The surface this binder covers is formed mainly by two helices of MjaVIP, a putative type II restriction enzyme from Methanocaldococcus jannaschii. It is a patch of phenylalanines and other hydrophobic side chains, bordered by charged ones. An 83-residue minibinder lays its first two helices against it.

The target sequence: MLHFGGFIMEINHISKILEKEREEYIRNKVEEYLKQGFSKDDAVNKANQSWRTYIGHRIQDVIYNLLKKFLKDSGLKVTTDKALNNRNLPEELDKVKRLIAINYGEYLFLPDADVIVYKVENNDIKIIAIISVKNSFRERRFETTYWKLKLKESPVTSHIKVFLATPDKDNEISYKCPNGKPKKMRIILEYELDGIYFLKEDFEETEKAKHFGKIVEDIIEISKKL

The starting binder: SDLEKRAEMLIEFAEYLIRLAEELLEEGRPKFAIEWLKMAVRFLQEALEEARKNNLDELAERIEKLIERAKELIERAEKIKES

The two are predicted to dock like this:
């Protein structure tokens, strides 16, 4: 039996590491856009947009590499929606892509899943979980819940667990309101999703809202029931 | 053993973090590389403690060499940060 809680707790601080990069990243990008001829205001807006894309991809990459390495011994495989969008997919990944696709009549769409966990048994593929990675909730706050609801509509995808991983940099879902009630966004996300995993130390913990370091054990446990 | 498998997972992730830091150094971002290297060292130190408690001498020596390498990269990154 493998126990990862203490060793993986270090990853809960990933948000702090990335935030230390922010000021220098934006400064460098503003300079780059100014050299390209953009106005100061446009350069600043573009630099901030660039940062949001960069930090999202960085968090996703770290989560992917962590899960890939720590789930390997449990017979679990990990891929990304980015990898599934490549041309000329290996047969195994093509099957993964087809198994998570959402049917819209004549069209099949991939859910906006950043990281996908699956297993292979007797040449069959079973999707265990998808993890959506969000740094903040400024736009498309409930995109992850939409995909959970769509996955629930089909018997072939209804078993797939949908998790949210977030540093919640702006504390949009971490704490209760001053009146002691949870924030509306937190209530909806926690109700609809199978779990919320925080990439930071301080937040309101619940049965579904945990430190990110718990995600490996949770995924392994779920996979045994499937 | 399960302990060796657990230590190997920690080592592999630490090696990923070291590679990420090397990328950042090539991009001229030593300040950020240092932070990822510090995280890698923490993972390796936890793996080392486990290896020593279980008398896995060859594994412990391997981990010690990785820690030394990561610390050397931190020192190089500190010099680049200052120039």
């Amino acid at each position: 039996m493998l126990h990862f809680g203490g060793f993986i707790m270090e990853i809960n601080h990933i948000s702090k590491i990335l935030e230390k990069e922010r000021e220098e990243y934006i400064r460098n990008k503003v300079e780059e856009y100014l050299k390209q001829g953009f106005s100061k205001d446009d350069a600043v807006n573009k630099a901030n947009q660039s940062w949001r894309t960069y930090i999202g991809h960085r968090i996703q990459d770290v989560i992917y590499n962590l899960l890939k390495k720590f789930l390997k011994d449990s017979g679990l495989k990990v891929t990304t929606d980015k990898a599934l969008n490549n041309r000329n997919l290996p047969e195994e990944l093509d099957k993964v892509k087809r198994l998570i696709a959402i049917n819209y009549g004549e069209y099949l769409f991939l859910p906006d899943a950043d990281v996908i966990v699956y297993k292979v048994e007797n040449n069959d593929i079973k999707i265990i979980a998808i993890i959506s990675v969000k740094n903040s909730f400024r736009e498309r706050r409930f995109e992850t819940t939409y995909w959970k609801l769509k996955l629930k509509e089909s018997p072939v995808t209804s078993h797939i667990k949908v998790f949210l991983a977030t540093p919640d940099k702006d504390n949009e879902i971490s704490y209760k309101c001053p009146n002691g009630k949870p924030k509306k966004m937190r209530i909806i996300l926690e109700y609809e999703l199978d779990g919320i995993y925080f990439l930071k130390e301080d937040f309101e913990e619940t049965e579904k809202a945990k430190h990110f370091g718990k995600i490996v054990e949770d995924i392994i446990e779920i996979s045994k029931k499937l | 053993s399960d302990l060796e498998k657990r230590a190997e997972m920690l080592i592999e992730f630490a090696e990923y973090l070291i590679r990420l830091a090397e990328e950042l150094l090539e991009e001229g971002r030593p300040k950020f590389a240092i932070e990822w290297l510090k995280m890698a060292v923490r993972f390796l130190q936890e793996a080392l403690e486990e290896a020593r408690k279980n008398n896995l001498d060859e594994l412990a020596e391997r981990i010690e060499k990785l820690i030394e390498r990561a610390k050397e990269l931190i020192e190089r990154a500190e010099k680049i940060k200052e120039s």

Nothing here is measured in a lab: structures and outcomes alike are computational predictions. All mutations are in the binder, and each mutant is built on and compared with the running best, initially the starting design.

## Positions 9, 10 and 20

What does M9Y+L10A+L20Y do? Predicted affinity falls sharply. Binder M9 and L10 originally share target F70, while binder L20 rests against target R58. The mutant has no reliable placement. Alanine may leave a gap and the tyrosines may crowd their neighbors, but these effects cannot be separated.

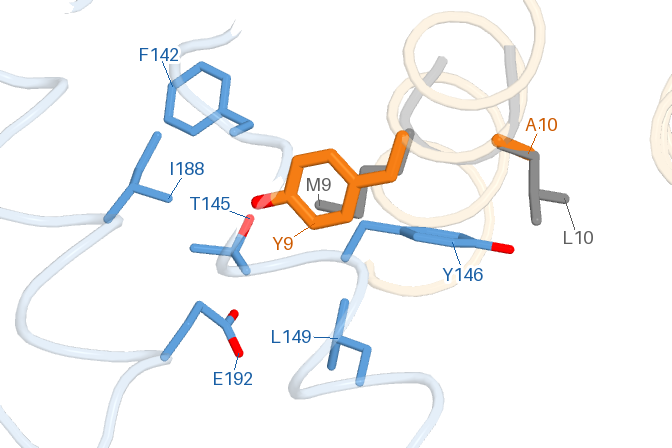
M9Y+L10A near target F142, Y146 and L149, with the old binder overlaid on the new pose (old side chains gray, new ones orange, target residues blue). These views use one predicted model apiece and draw its polar contacts as dashes; some don't hold up in repeat predictions, and the text doesn't count them.

## Three glutamates

How does E27Y+E46L+E50L fare? It is predicted to be very harmful, so the starting design stays. Of these binder glutamates, only E46 has a steady partner, target F7. The mutant's binding mode is uncertain, and the old contacts do not explain so large a loss.

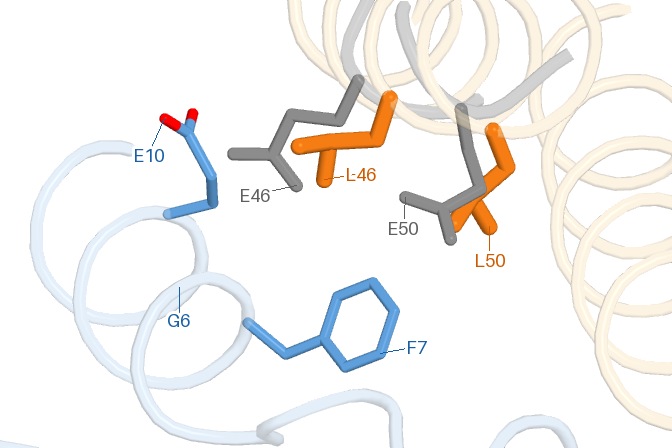
E46L+E50L beside target G6, F7 and E10.

## Positions 9, 46 and 50

What about M9I+E46L+E50L? This is a better predicted binder and becomes the running best. Binder I9 keeps target F70 but, like binder K5, stops packing against target D73. Binder L46 meets target G6 in place of F7, and binder L50 has no steady partner. Leucine may suit this nonpolar spot better than glutamate. Since the previous mutant shares both leucines, suspicion there falls on E27Y.

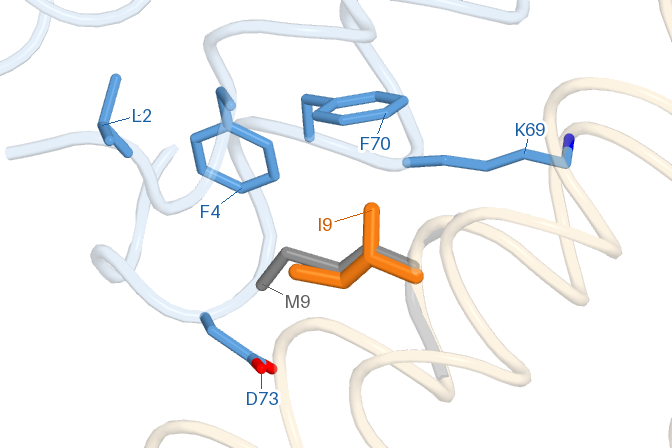
M9I with target K69, F70 and D73.

## Positions 16 and 31

Does Y16N+K31F change the picture? It is expected to hurt badly. Binder Y16 hydrogen-bonds to target D61 and covers target V62 and N65, whereas binder K31 only grazes the target. The mutant cannot be placed with confidence, plausibly because asparagine is too small to stand in for the ring.

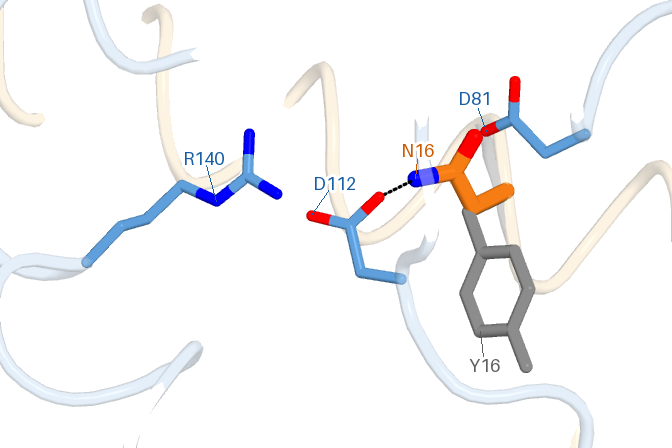
Y16N near target D81, D112 and R140, with the old binder overlaid on the new pose.

## Positions 6 and 20

What follows from R6N+L20S? The pair is predicted to be strongly deleterious. Binder R6 and L20 lean on target F4 and R58, respectively, at opposite ends of the site. Short polar side chains may reach neither, though the mutant yields no dependable complex to check.

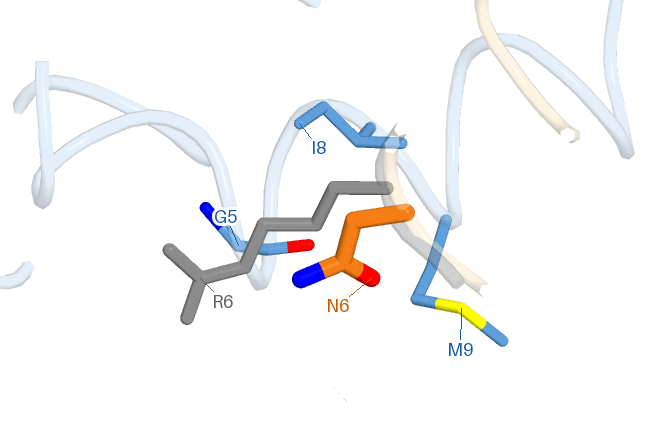
R6N near target G5, I8 and M9, with the old binder superimposed on the new pose.

## Positions 8 and 9

Where does E8R+I9M lead? Predicted affinity rises, and both mutations carry forward. Restored binder M9 reaches target D73 as well as F70, while binder position 8 has no steady contact before or after. The longer, unbranched methionine is the likelier contributor, although a charge effect from arginine remains possible.

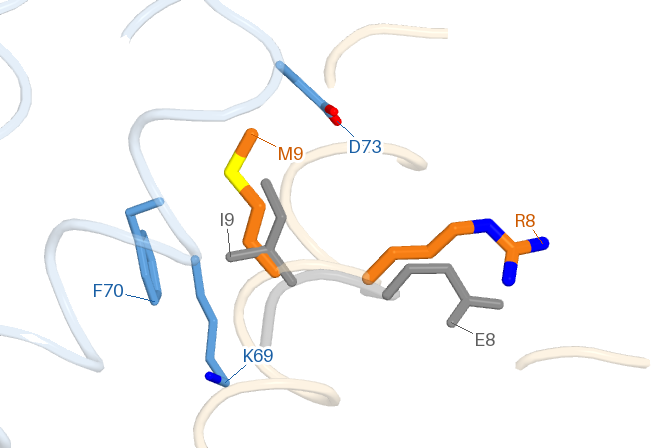
E8R+I9M with target K69, F70 and D73.

## Positions 8 and 10

What is the effect of R8E+L10F? It is predicted to be neutral, and the running best stands. Binder F10 touches target F7 and F70 just as leucine does, so the ring finds no new partner. Binder position 8 stays off the interface, and binder F13 loses target K69.

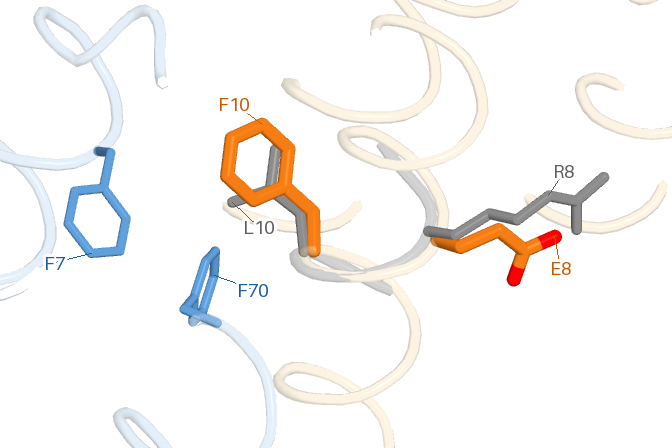
R8E+L10F with target F7 and F70.

## Positions 12, 35 and 36

How does the binder respond to E12Q+E35Q+W36D? It becomes a far poorer predicted binder. Binder E12 and E35 form salt bridges with target K72 and K20, respectively, and binder W36 lies on target I14, I17 and V62. No trustworthy arrangement emerges for the mutant. Glutamine cannot form salt bridges and aspartate is ill suited to an oily surface, so any of the three could contribute.

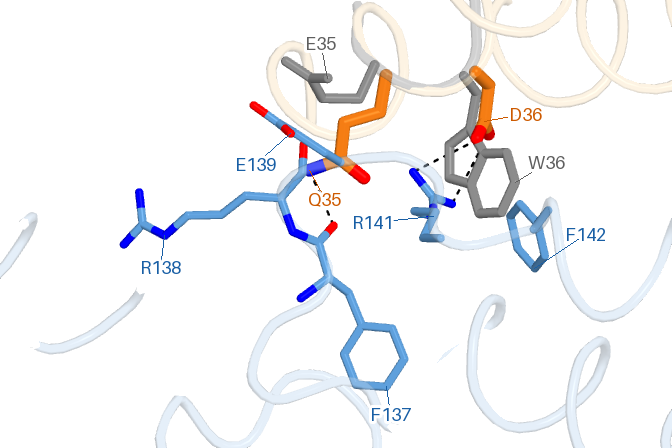
E35Q+W36D near target F137, R138 and R141, with the old binder overlaid on the new pose.

## Positions 8, 9 and 43

What happens with R8E+M9L+F43I? The combination is predicted to be harmful. Binder L9, like isoleucine earlier, holds target F70 but misses D73. Binder I43 keeps target E10 and adds F7, while binder E8 has no steady partner. Elsewhere, binder L20 loses target R58, and binder R29 moves near that like charge. Shorter reach at position 9 fits the earlier pattern, but is not tested alone.

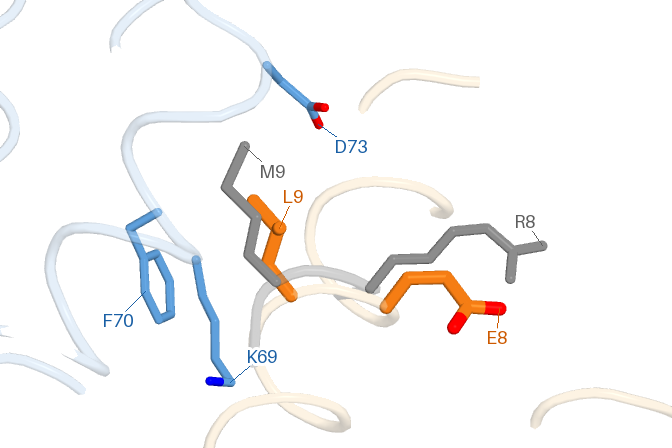
R8E+M9L with target K69, F70 and D73.

## Five positions across both helices

What does K5Y+R8E+M9Q+M39L+L46M add up to? It is predicted to be slightly helpful and becomes the running best. Binder Q9 still lies against target F70, and now hydrogen-bonds to its backbone and to target D73. Glutamine seems to offer methionine's reach with a useful polar tip.

Binder Y5 also settles on target D73, and binder L39 trades target I14 for E10. Binder M46 keeps target G6 and F7, and binder E8 remains off the interface. No single mutation can claim the small gain.

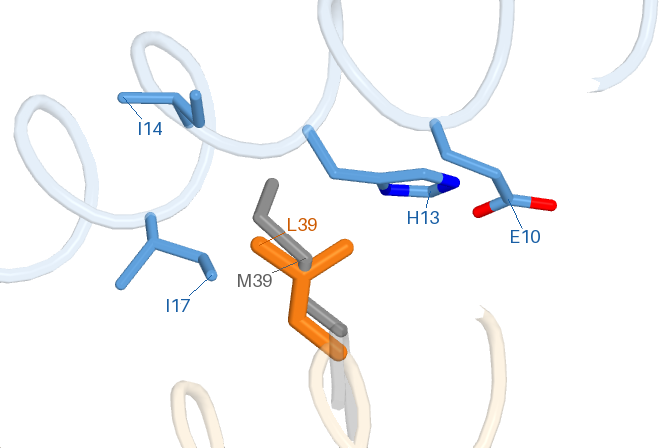
M39L among target E10, H13, I14 and I17.

## Positions 5 and 17

How does Y5K+L17V compare? Predicted affinity rises a little, and both mutations are kept. Binder K5 touches target D73 as tyrosine does, perhaps with a better charge match. Binder position 17 has no steady contact either way, and binder L39 and R42 lose target H13. The contacts do not clearly explain the gain.

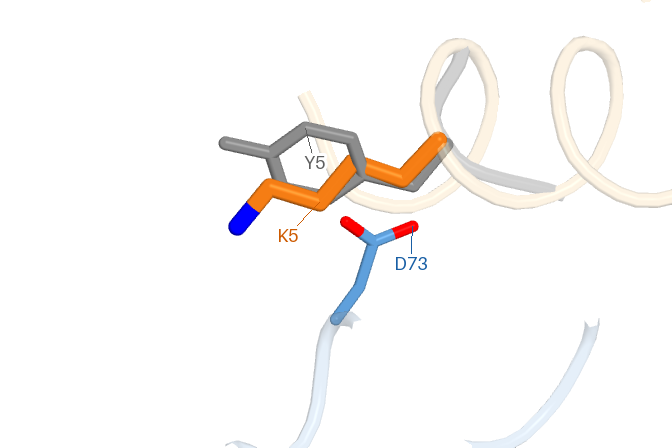
Y5K beside target D73.

## Positions 17 and 24

What comes of V17L+L24Y? It is predicted to be beneficial and takes over as the running best. Binder L24 merely brushes the target, but Y24 hydrogen-bonds to target E21, Y54 and R58 and rests against both charged residues. A long ring tipped with a hydroxyl seems well suited to this polar cluster. Target R58 also gains a salt bridge with binder E23, though it loses binder L20 and nears binder R29. Restored binder L17 stays off the interface.

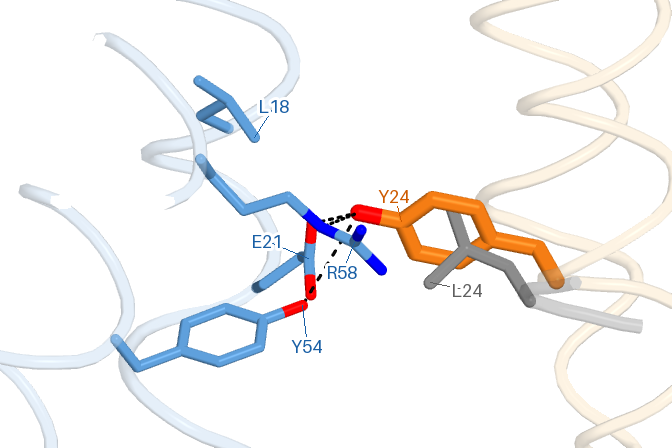
L24Y among target L18, E21, Y54 and R58.

## Positions 5 and 24

Which way does K5R+Y24L move the design? It is expected to hurt. Binder R5 keeps lysine's contact with target D73, but binder L24 cannot make tyrosine's hydrogen bonds, and the bridge from binder E23 to target R58 disappears. Losing the tyrosine is the more plausible cause.

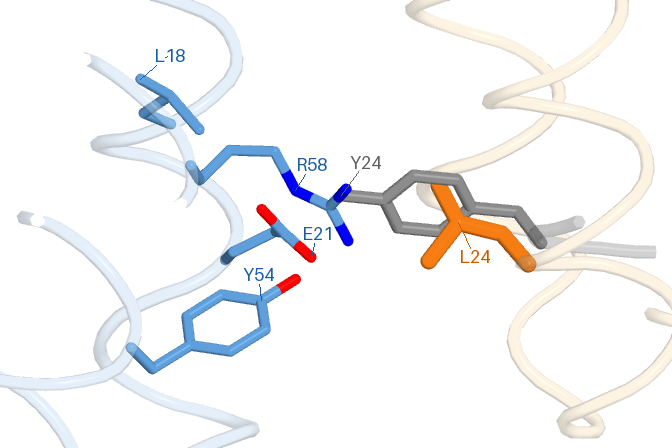
Y24L with target L18, E21, Y54 and R58.

## Positions 24 and 27

What does Y24L+E27L bring? Predicted affinity falls. Binder L24 again only skims target E21, Y54 and R58, while binder position 27 gives up a faint contact with target R58. Two poorer mutants now share Y24L, which strengthens the case for tyrosine.

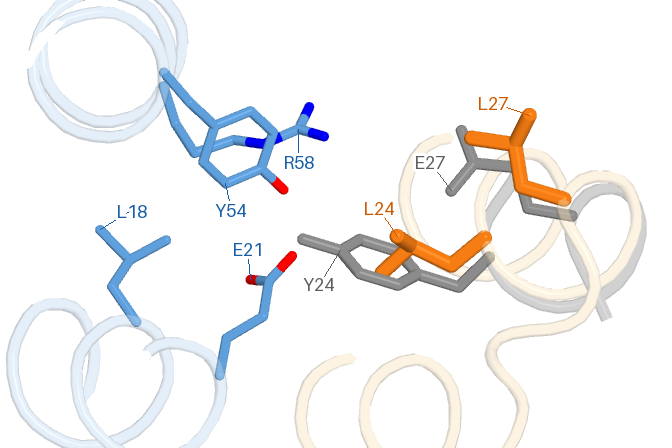
Y24L+E27L with target L18, E21, Y54 and R58.

## What the predictions favor

The overall best is the V17L+L24Y mutant, a far better predicted binder than the start, with a confidently modelled interface. Its net changes are M9Q+L24Y+M39L+E46M+E50L.

Its sequence: SDLEKRAEQLIEFAEYLIRLAEEYLEEGRPKFAIEWLKLAVRFLQMALELARKNNLDELAERIEKLIERAKELIERAEKIKES

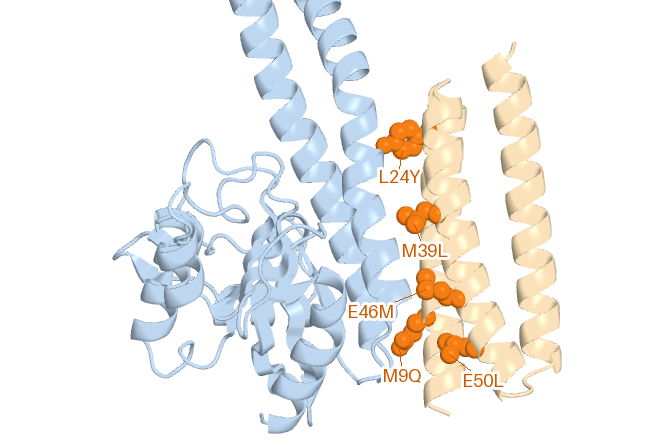
The final complex, with the target pale blue, the binder pale orange and side chains that differ from the start as orange spheres.

The predictions favor a hydrophobic center. Binder L10, F13 and Y16 together cover target F7, V62, L66 and F70, while binder W36 lies across target I14, I17 and L18. Binder F32, L39, F43 and M46 extend the packing along the second helix.

At the edges, they favor polar groups with enough reach. The best-supported choice is tyrosine at binder position 24, facing target E21, Y54 and R58. Binder position 9 appears to prefer glutamine or methionine, which span target F70 and D73. Complementary charges complete the rim: binder E12, E23, E35 and R42 pair with target K72, R58, K20 and E10, respectively.

The predictions argue against small or short polar replacements at binder positions 6, 10, 16, 20 and 36, against removing the rim's salt bridges, and probably against tyrosine at 27. Each of those changes is tested only alongside others, so these cautions remain inferences.